Edits to an antibody Fv directed at a bleomycin resistance protein

An aspartate in a short helical stretch of the Rhodobacterales bleomycin resistance protein, the target, marked the spot where the heavy-chain loops of the starting Fv converged. All structures and changes in binding described here were computed from modelled interfaces, and none was measured.

Target sequence: MPELLQLTPFVLCSSLQKQIDFYCDRLGFTCDFRQDNYAFLSRGKVAIRLLECPPRDDGRALGDDQSFYIDVAGIDDLYETLKAGLADLPEGRVRPPFNQPYQQREFHVLDEDGALVFFGEDIRPRL

Starting design: VH: QVQLQQSGPRLVRPSQTLSLTCAISGDASLLTRFGWSWIRQSPSRGLEWLGRTAYHIYWKNDYAVSVKSRITVNPDTSRNQFTLQLNSVTPEDTALYYCARSYRLEWYFNIWGQGTLVTVSS VL: QSALTQPASVSGSPGQSITISCTGTSSDFGDNVDFSWYQQHPDKAPKVLLYEDDTLASGVSSRFSGSKSGNTASLTISGLQAEDQADYHCSSQVDISRWVFGGGTKLTVL

Modelled complex:
Amino acid sequence: MPELLQLTPFVLCSSLQKQIDFYCDRLGFTCDFRQDNYAFLSRGKVAIRLLECPPRDDGRALGDDQSFYIDVAGIDDLYETLKAGLADLPEGRVRPPFNQPYQQREFHVLDEDGALVFFGEDIRPRL
Amino acid sequence: QVQLQQSGPRLVRPSQTLSLTCAISGDASLLTRFGWSWIRQSPSRGLEWLGRTAYHIYWKNDYAVSVKSRITVNPDTSRNQFTLQLNSVTPEDTALYYCARSYRLEWYFNIWGQGTLVTVSS
Amino acid sequence: QSALTQPASVSGSPGQSITISCTGTSSDFGDNVDFSWYQQHPDKAPKVLLYEDDTLASGVSSRFSGSKSGNTASLTISGLQAEDQADYHCSSQVDISRWVFGGGTKLTVL
Repeated sequence: MPELLQLTPFVLCSSLQKQIDFYCDRLGFTCDFRQDNYAFLSRGKVAIRLLECPPRDDGRALGDDQSFYIDVAGIDDLYETLKAGLADLPEGRVRPPFNQPYQQREFHVLDEDGALVFFGEDIRPRL
Repeated sequence: QVQLQQSGPRLVRPSQTLSLTCAISGDASLLTRFGWSWIRQSPSRGLEWLGRTAYHIYWKNDYAVSVKSRITVNPDTSRNQFTLQLNSVTPEDTALYYCARSYRLEWYFNIWGQGTLVTVSS
Repeated sequence: QSALTQPASVSGSPGQSITISCTGTSSDFGDNVDFSWYQQHPDKAPKVLLYEDDTLASGVSSRFSGSKSGNTASLTISGLQAEDQADYHCSSQVDISRWVFGGGTKLTVL
């Protein structure tokens, strides 16, 4: 029986190396494959595909229209592990953990091209 | 260096619409990289956040409950500015109005306009 | 009435340390909100001093420091100087639609 194995979104970037460094050094991803303008990065059960692209015609950053959500177990422990590396980022790139009204505890990071990466953990009581 | 320069009328009659403009001097492409808010100040209420517009995928507006039925905040990327419209004003809307910038993810205001004192009076 | 309570005024002499408190009056404060602090001189716009409770804004003197305990944030000014005479506002975002400011504290340098 055919089986879907995982979803691995394309994430556009203006510099492949800068974006590899960001996800690997700051968010703990591993670069499993790189060729030409493409890289495959993974951490645990999640993976993304970086694709280096020309600048937008409208002058906006590539990440202004990009977002994805990573579901996490142990989100506060994850953030504490990443915190020192995230503190080195320019001001405005990180929102520390907080609770959303839709019962998710989240922290947010902007990547090198402004894409919004959500990290979230379900805090609803189990029933 | 980024600066916020406010303009608009200083006297508005009750029941009319208060309209203010905040022009951003600096890199025009920066409008989508930040959040843009209106905040007012009066002796009776102190500082009061009114509303915000910010871009991610689309321009999203957030408004304070106290004004949300009357307020609109609009970006204007072609002029590198954003505006406030506050409908159906009363004398209680008399205040010093500020525009302010935040980072998209953040809830503090790191650059403020010079302020515009608006009087709502007959 | 503001959801954040500050003393109306505080005073100190040059060289002393003073602390201004900001207390949340809602049960939501202290769990998932960060405090920021603004300095406002007469006839001037506010200027951010601190964000995320204790992070100093760019260009702000290290004489300013912040802390949070429970639902109370504190701004401390050490080595008080005449130019510190101003109004001080705390602020927090309780949720996406509730960006709130304290009533402000007037600091007088004697």

Numbering is sequential along each chain, and binder residues are labelled heavy or light. At the start, heavy CDR-H2 lay against that aspartate, target D64, while CDR-H3 reached across target L110 and L116 to E91 and R95. The light chain met target E91, P96, F98 and N99. Each variant was compared with the working design, the best up to that point.

(1) Heavy L105Q with heavy E106M left computed binding about the same. The leucine had packed against target V94, H108, L110 and L116; glutamine kept L116 and hydrogen-bonded to H108 and, through its backbone, R95. Methionine extended the glutamate's contact with target G92 to V94 and R95, perhaps offsetting the lost packing. Neither edit was kept.

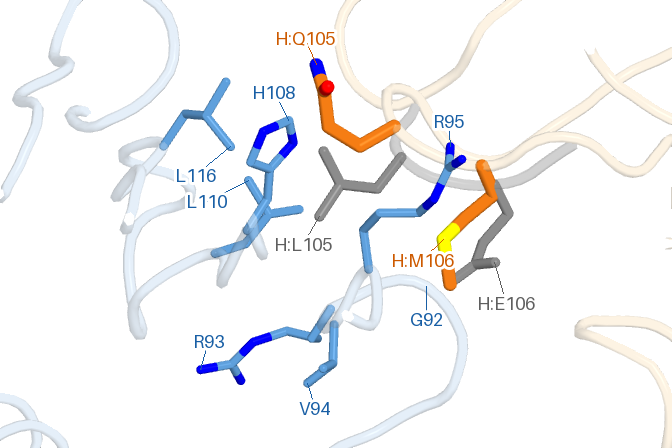
Heavy L105Q and E106M are shown near target V94, R95 and H108, with old side chains gray, new ones orange and target residues blue. In every panel, a dashed line is a polar contact in that particular model; only those that persist from model to model count as bonds in the text.

(2) Heavy R104L was predicted to strengthen binding and entered the working design. Arginine had formed a salt bridge with target D64 and a hydrogen bond to the G114 backbone. Leucine only grazed target L110, but neighbouring heavy L105 gained packing against target V109. The arginine's bonds may not have repaid the cost of stripping water from its charge.

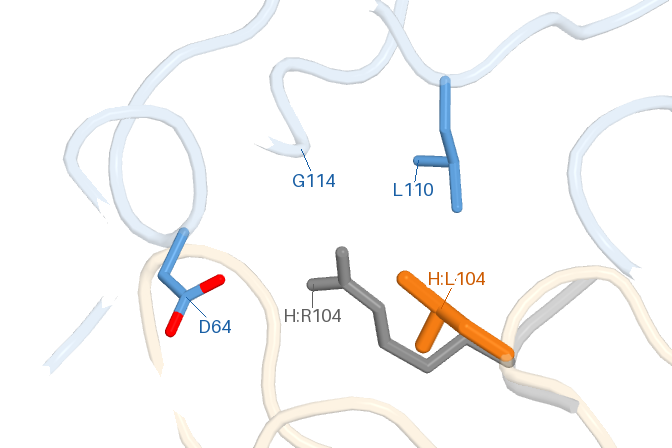
Heavy R104L is shown with target D64, L110 and G114.

(3) Heavy H56L with heavy Y108F gave a large predicted loss. Histidine had hydrogen-bonded to the backbone of target D64 and Q66 while resting against D64, A115 and L116; leucine merely brushed L116. Heavy I57 also lost its backbone bond to target D64. Phenylalanine gave up the tyrosine's hydrogen bond to target E91, although heavy Y103 and light Y51 gained bonds there. Either edit could have contributed.

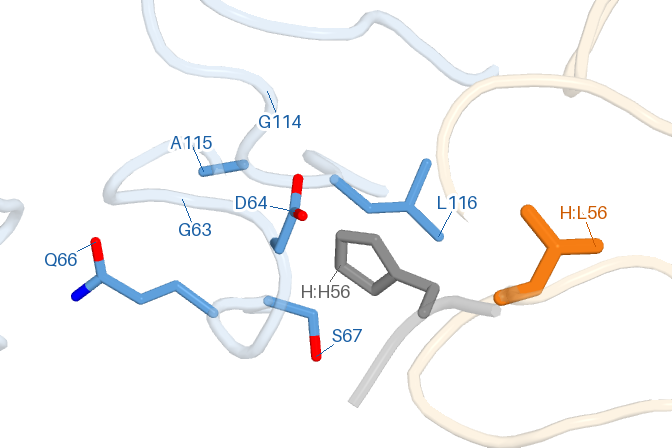
Heavy H56L is shown with target D64, Q66, A115 and L116.

(4) Heavy W107T with heavy Y108H scored about level with the working design and was not retained. The tryptophan's packing against target R95 and the tyrosine's hydrogen bond to target E91 both dwindled to marginal contact, suggesting that neither interaction was essential.

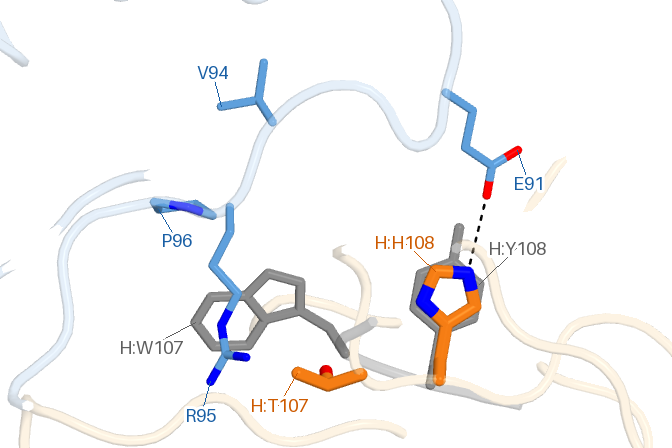
Heavy W107T and Y108H are shown beside target E91 and R95.

(5) Heavy H56Y with heavy L105Y greatly underperformed in silico. The variant could not be placed reliably on the target, so its contacts were unknown. Bulky tyrosines may have disrupted the histidine's backbone bonds, the leucine's hydrophobic fit, or both.

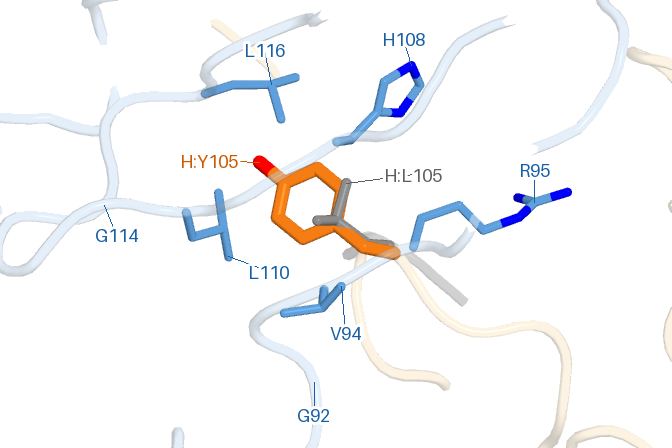
Heavy L105Y is overlaid on the earlier design's pose, near target V94, H108, L110 and L116.

(6) With heavy Y55Q, computed binding went down sharply. Tyrosine had hydrogen-bonded to target R60 and D65 and lain against both, as well as D64. Glutamine offered only a bond from its backbone to target R60. Heavy H56 also shifted, leaving target Q66, A115 and L116 for the backbone of G63 and G114. The ring therefore probably both covered the target and positioned its neighbour.

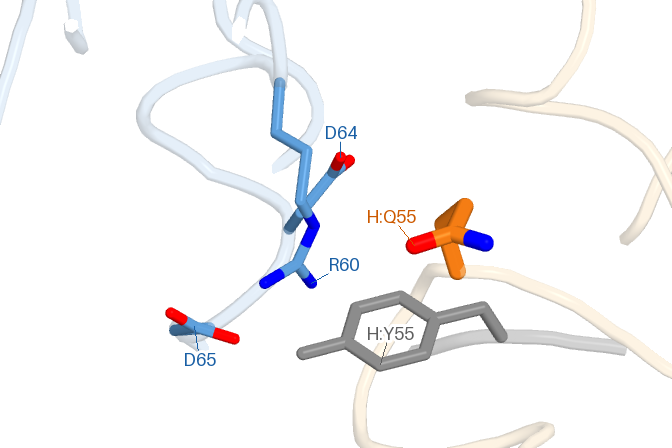
Heavy Y55Q is shown with target R60, D64 and D65.

(7) Heavy L105Q alone was predicted to weaken binding. Leucine had nestled among target V94, H108, V109, L110 and L116, whereas glutamine packed only against R95 and L116. A polar amide probably suited this largely nonpolar patch poorly. The level result in variant 1 could reflect compensation by heavy E106M, although that variant also still carried heavy R104.

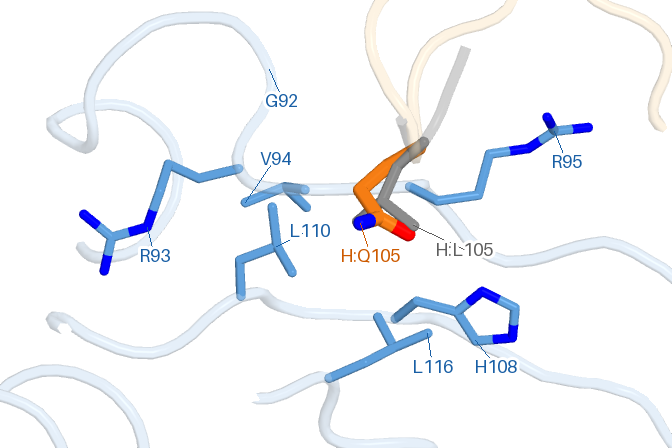
Heavy L105Q is shown among target V94, R95, H108, L110 and L116.

(8) Heavy Y103W with light E52T made little difference to predicted binding and was not kept. Tryptophan preserved packing against target E91 and G92 and added a hydrogen bond to E91, while threonine lost most of the contact with target P96. Heavy E106 came near the like-charged target E91, and heavy Y55 lost packing against target D65. These effects may have cancelled.

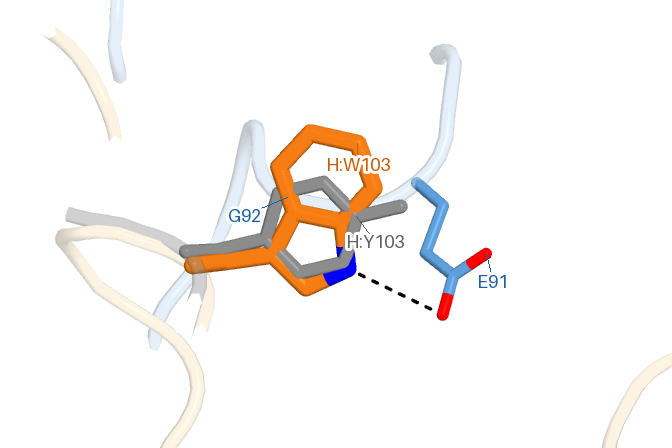
Heavy Y103W is shown beside target E91 and G92.

(9) Heavy H56Q with light N32D scored far below the working design. Glutamine retained contact with target L116 but lost the histidine's bonds to the D64 and Q66 backbone. Light N32 had only skimmed target F98, N99 and R105, and aspartate formed a salt bridge with R105. The lost backbone bonds seemed the likelier cause, although the edits were not separated.

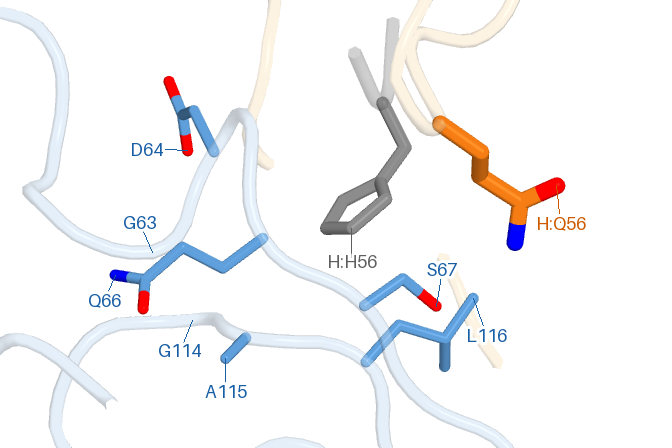
Heavy H56Q is shown with target D64, Q66 and L116.

(10) Heavy L105F produced a large predicted loss. Phenylalanine made a backbone hydrogen bond to target R95, but of the leucine's packing partners it kept only target L116. Hydrophobicity alone was apparently insufficient: the patch seemed to accept a compact, branched side chain better than a broad, rigid ring.

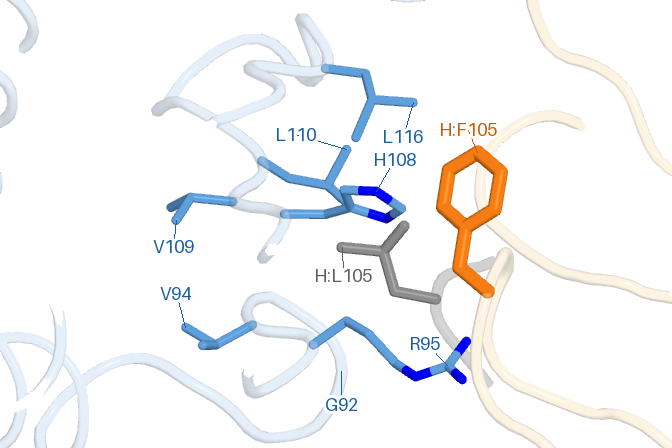
Heavy L105F is shown among target V94, H108, V109, L110 and L116.

(11) Heavy E106S with light N32D outperformed the working design in silico, and both edits were carried forward. Aspartate again replaced the asparagine's faint contacts with a salt bridge to target R105. Neither glutamate nor serine at heavy 106 made lasting contact, but serine removed a negative charge from the vicinity of target E91. Better charge matching at either position could explain the predicted gain.

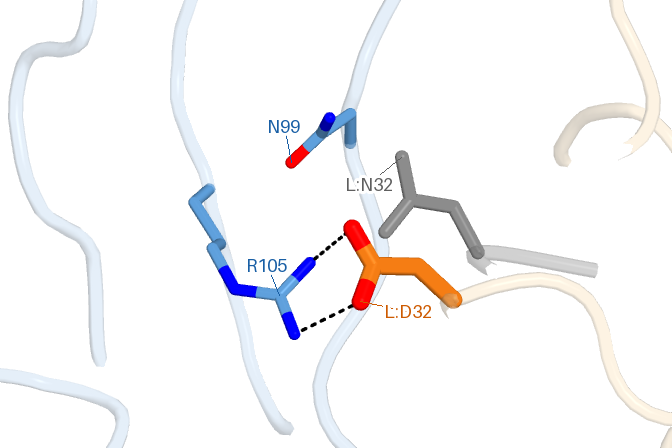
Light N32D is shown with target N99 and R105.

(12) Heavy T32S left computed binding essentially unchanged and was not adopted. Threonine had leaned on target R60, whereas serine, a methyl group smaller, only grazed target D64. That packing appeared to contribute little.

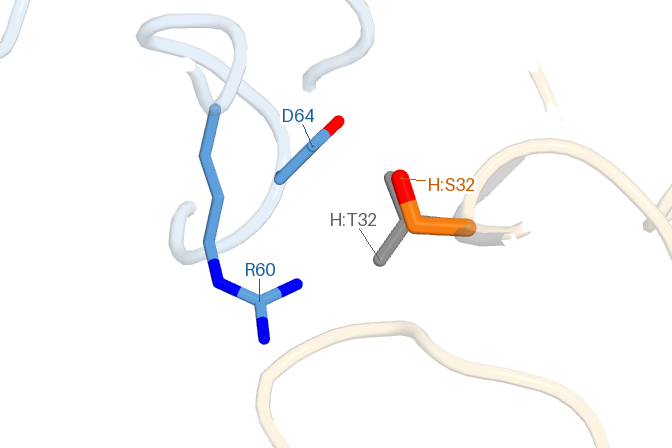
Heavy T32S is shown near target R60 and D64.

(13) Heavy H56K with light Q93L was predicted to weaken binding greatly. Lysine still touched target L116 but bonded to the backbone of G63 and G114 instead of D64 and Q66. Leucine could not maintain the hydrogen bond from light Q93 to target R95, and heavy W107 lost its packing against target F98. This variant alone could not apportion the loss.

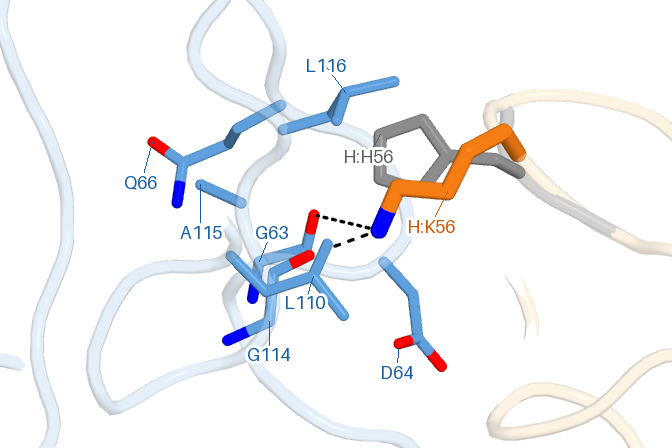
Heavy H56K is shown with target G63, D64, Q66 and G114.

(14) Heavy H56K by itself scored below the working design. Lysine made the same exchange of backbone partners and lacked the histidine's packing against target D64 and A115, suggesting that a flexible amine could not replace the ring's geometry. The predicted loss was smaller than in variant 13, implying that light Q93L had added to it there.

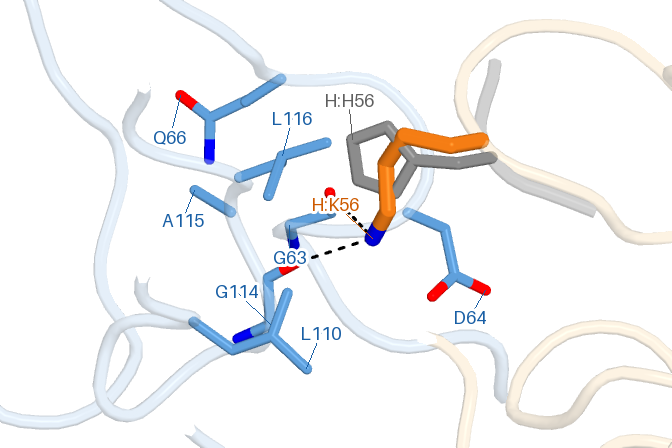
Heavy H56K is shown near target D64, G114, A115 and L116.

(15) Heavy L30G brought no clear predicted gain or loss and was not kept. Leucine had scarcely reached target G59, and glycine made no persistent contact, consistent with a peripheral position.

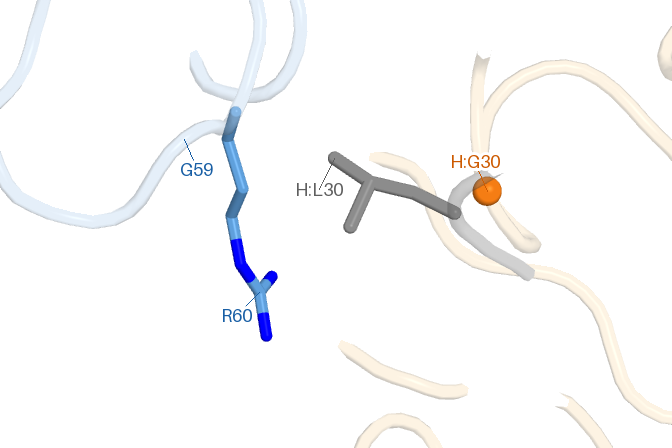
Heavy L30G is shown beside target G59 and R60.

(16) With heavy H56K and light I96S, computed binding went down. Lysine again traded the backbone of target D64 and Q66 for that of G63 and G114, while serine lost the isoleucine's slight contact with target Q100. The outcome resembled that of heavy H56K alone, so the light edit probably mattered little.

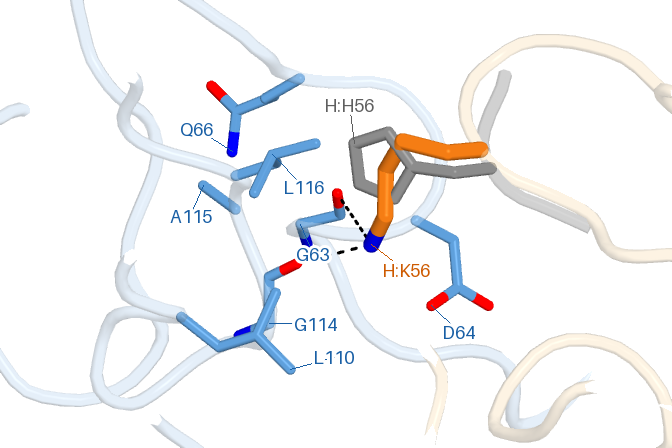
Heavy H56K is shown among target G63, Q66, G114 and L116.

The best design overall was variant 11, carrying heavy R104L, heavy E106S and light N32D. It scored far above the starting design, and its interface was predicted with confidence. In that model, heavy R33 supplied a salt bridge to target D64.

Final design: VH: QVQLQQSGPRLVRPSQTLSLTCAISGDASLLTRFGWSWIRQSPSRGLEWLGRTAYHIYWKNDYAVSVKSRITVNPDTSRNQFTLQLNSVTPEDTALYYCARSYLLSWYFNIWGQGTLVTVSS VL: QSALTQPASVSGSPGQSITISCTGTSSDFGDDVDFSWYQQHPDKAPKVLLYEDDTLASGVSSRFSGSKSGNTASLTISGLQAEDQADYHCSSQVDISRWVFGGGTKLTVL

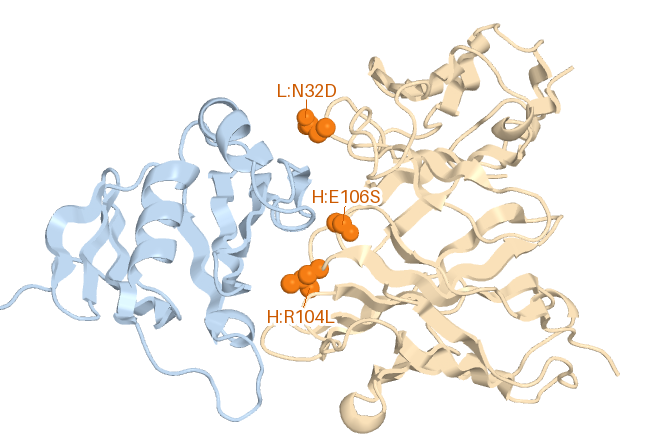
The final complex is shown with the target pale blue, the binder pale orange, and heavy R104L, heavy E106S and light N32D as orange spheres.

The predictions favored an interface carried by heavy positions 55, 56 and 105: a tyrosine spanning target R60, D64 and D65, a histidine bonding to the target backbone at D64 and Q66, and a leucine fitted among target V94, H108, V109, L110 and L116. Around these, they favored leucine over arginine at heavy 104, an aspartate at light 32 facing target R105 together with serine at heavy 106, and probably a hydrogen-bonding side chain at light 93 for target R95. Heavy 30, 32, 103, 107 and 108 and light 52 appeared more tolerant. The predictions disfavored glutamine at heavy 55, a polar or aromatic residue as the sole edit at heavy 105, and every variant that replaced heavy H56.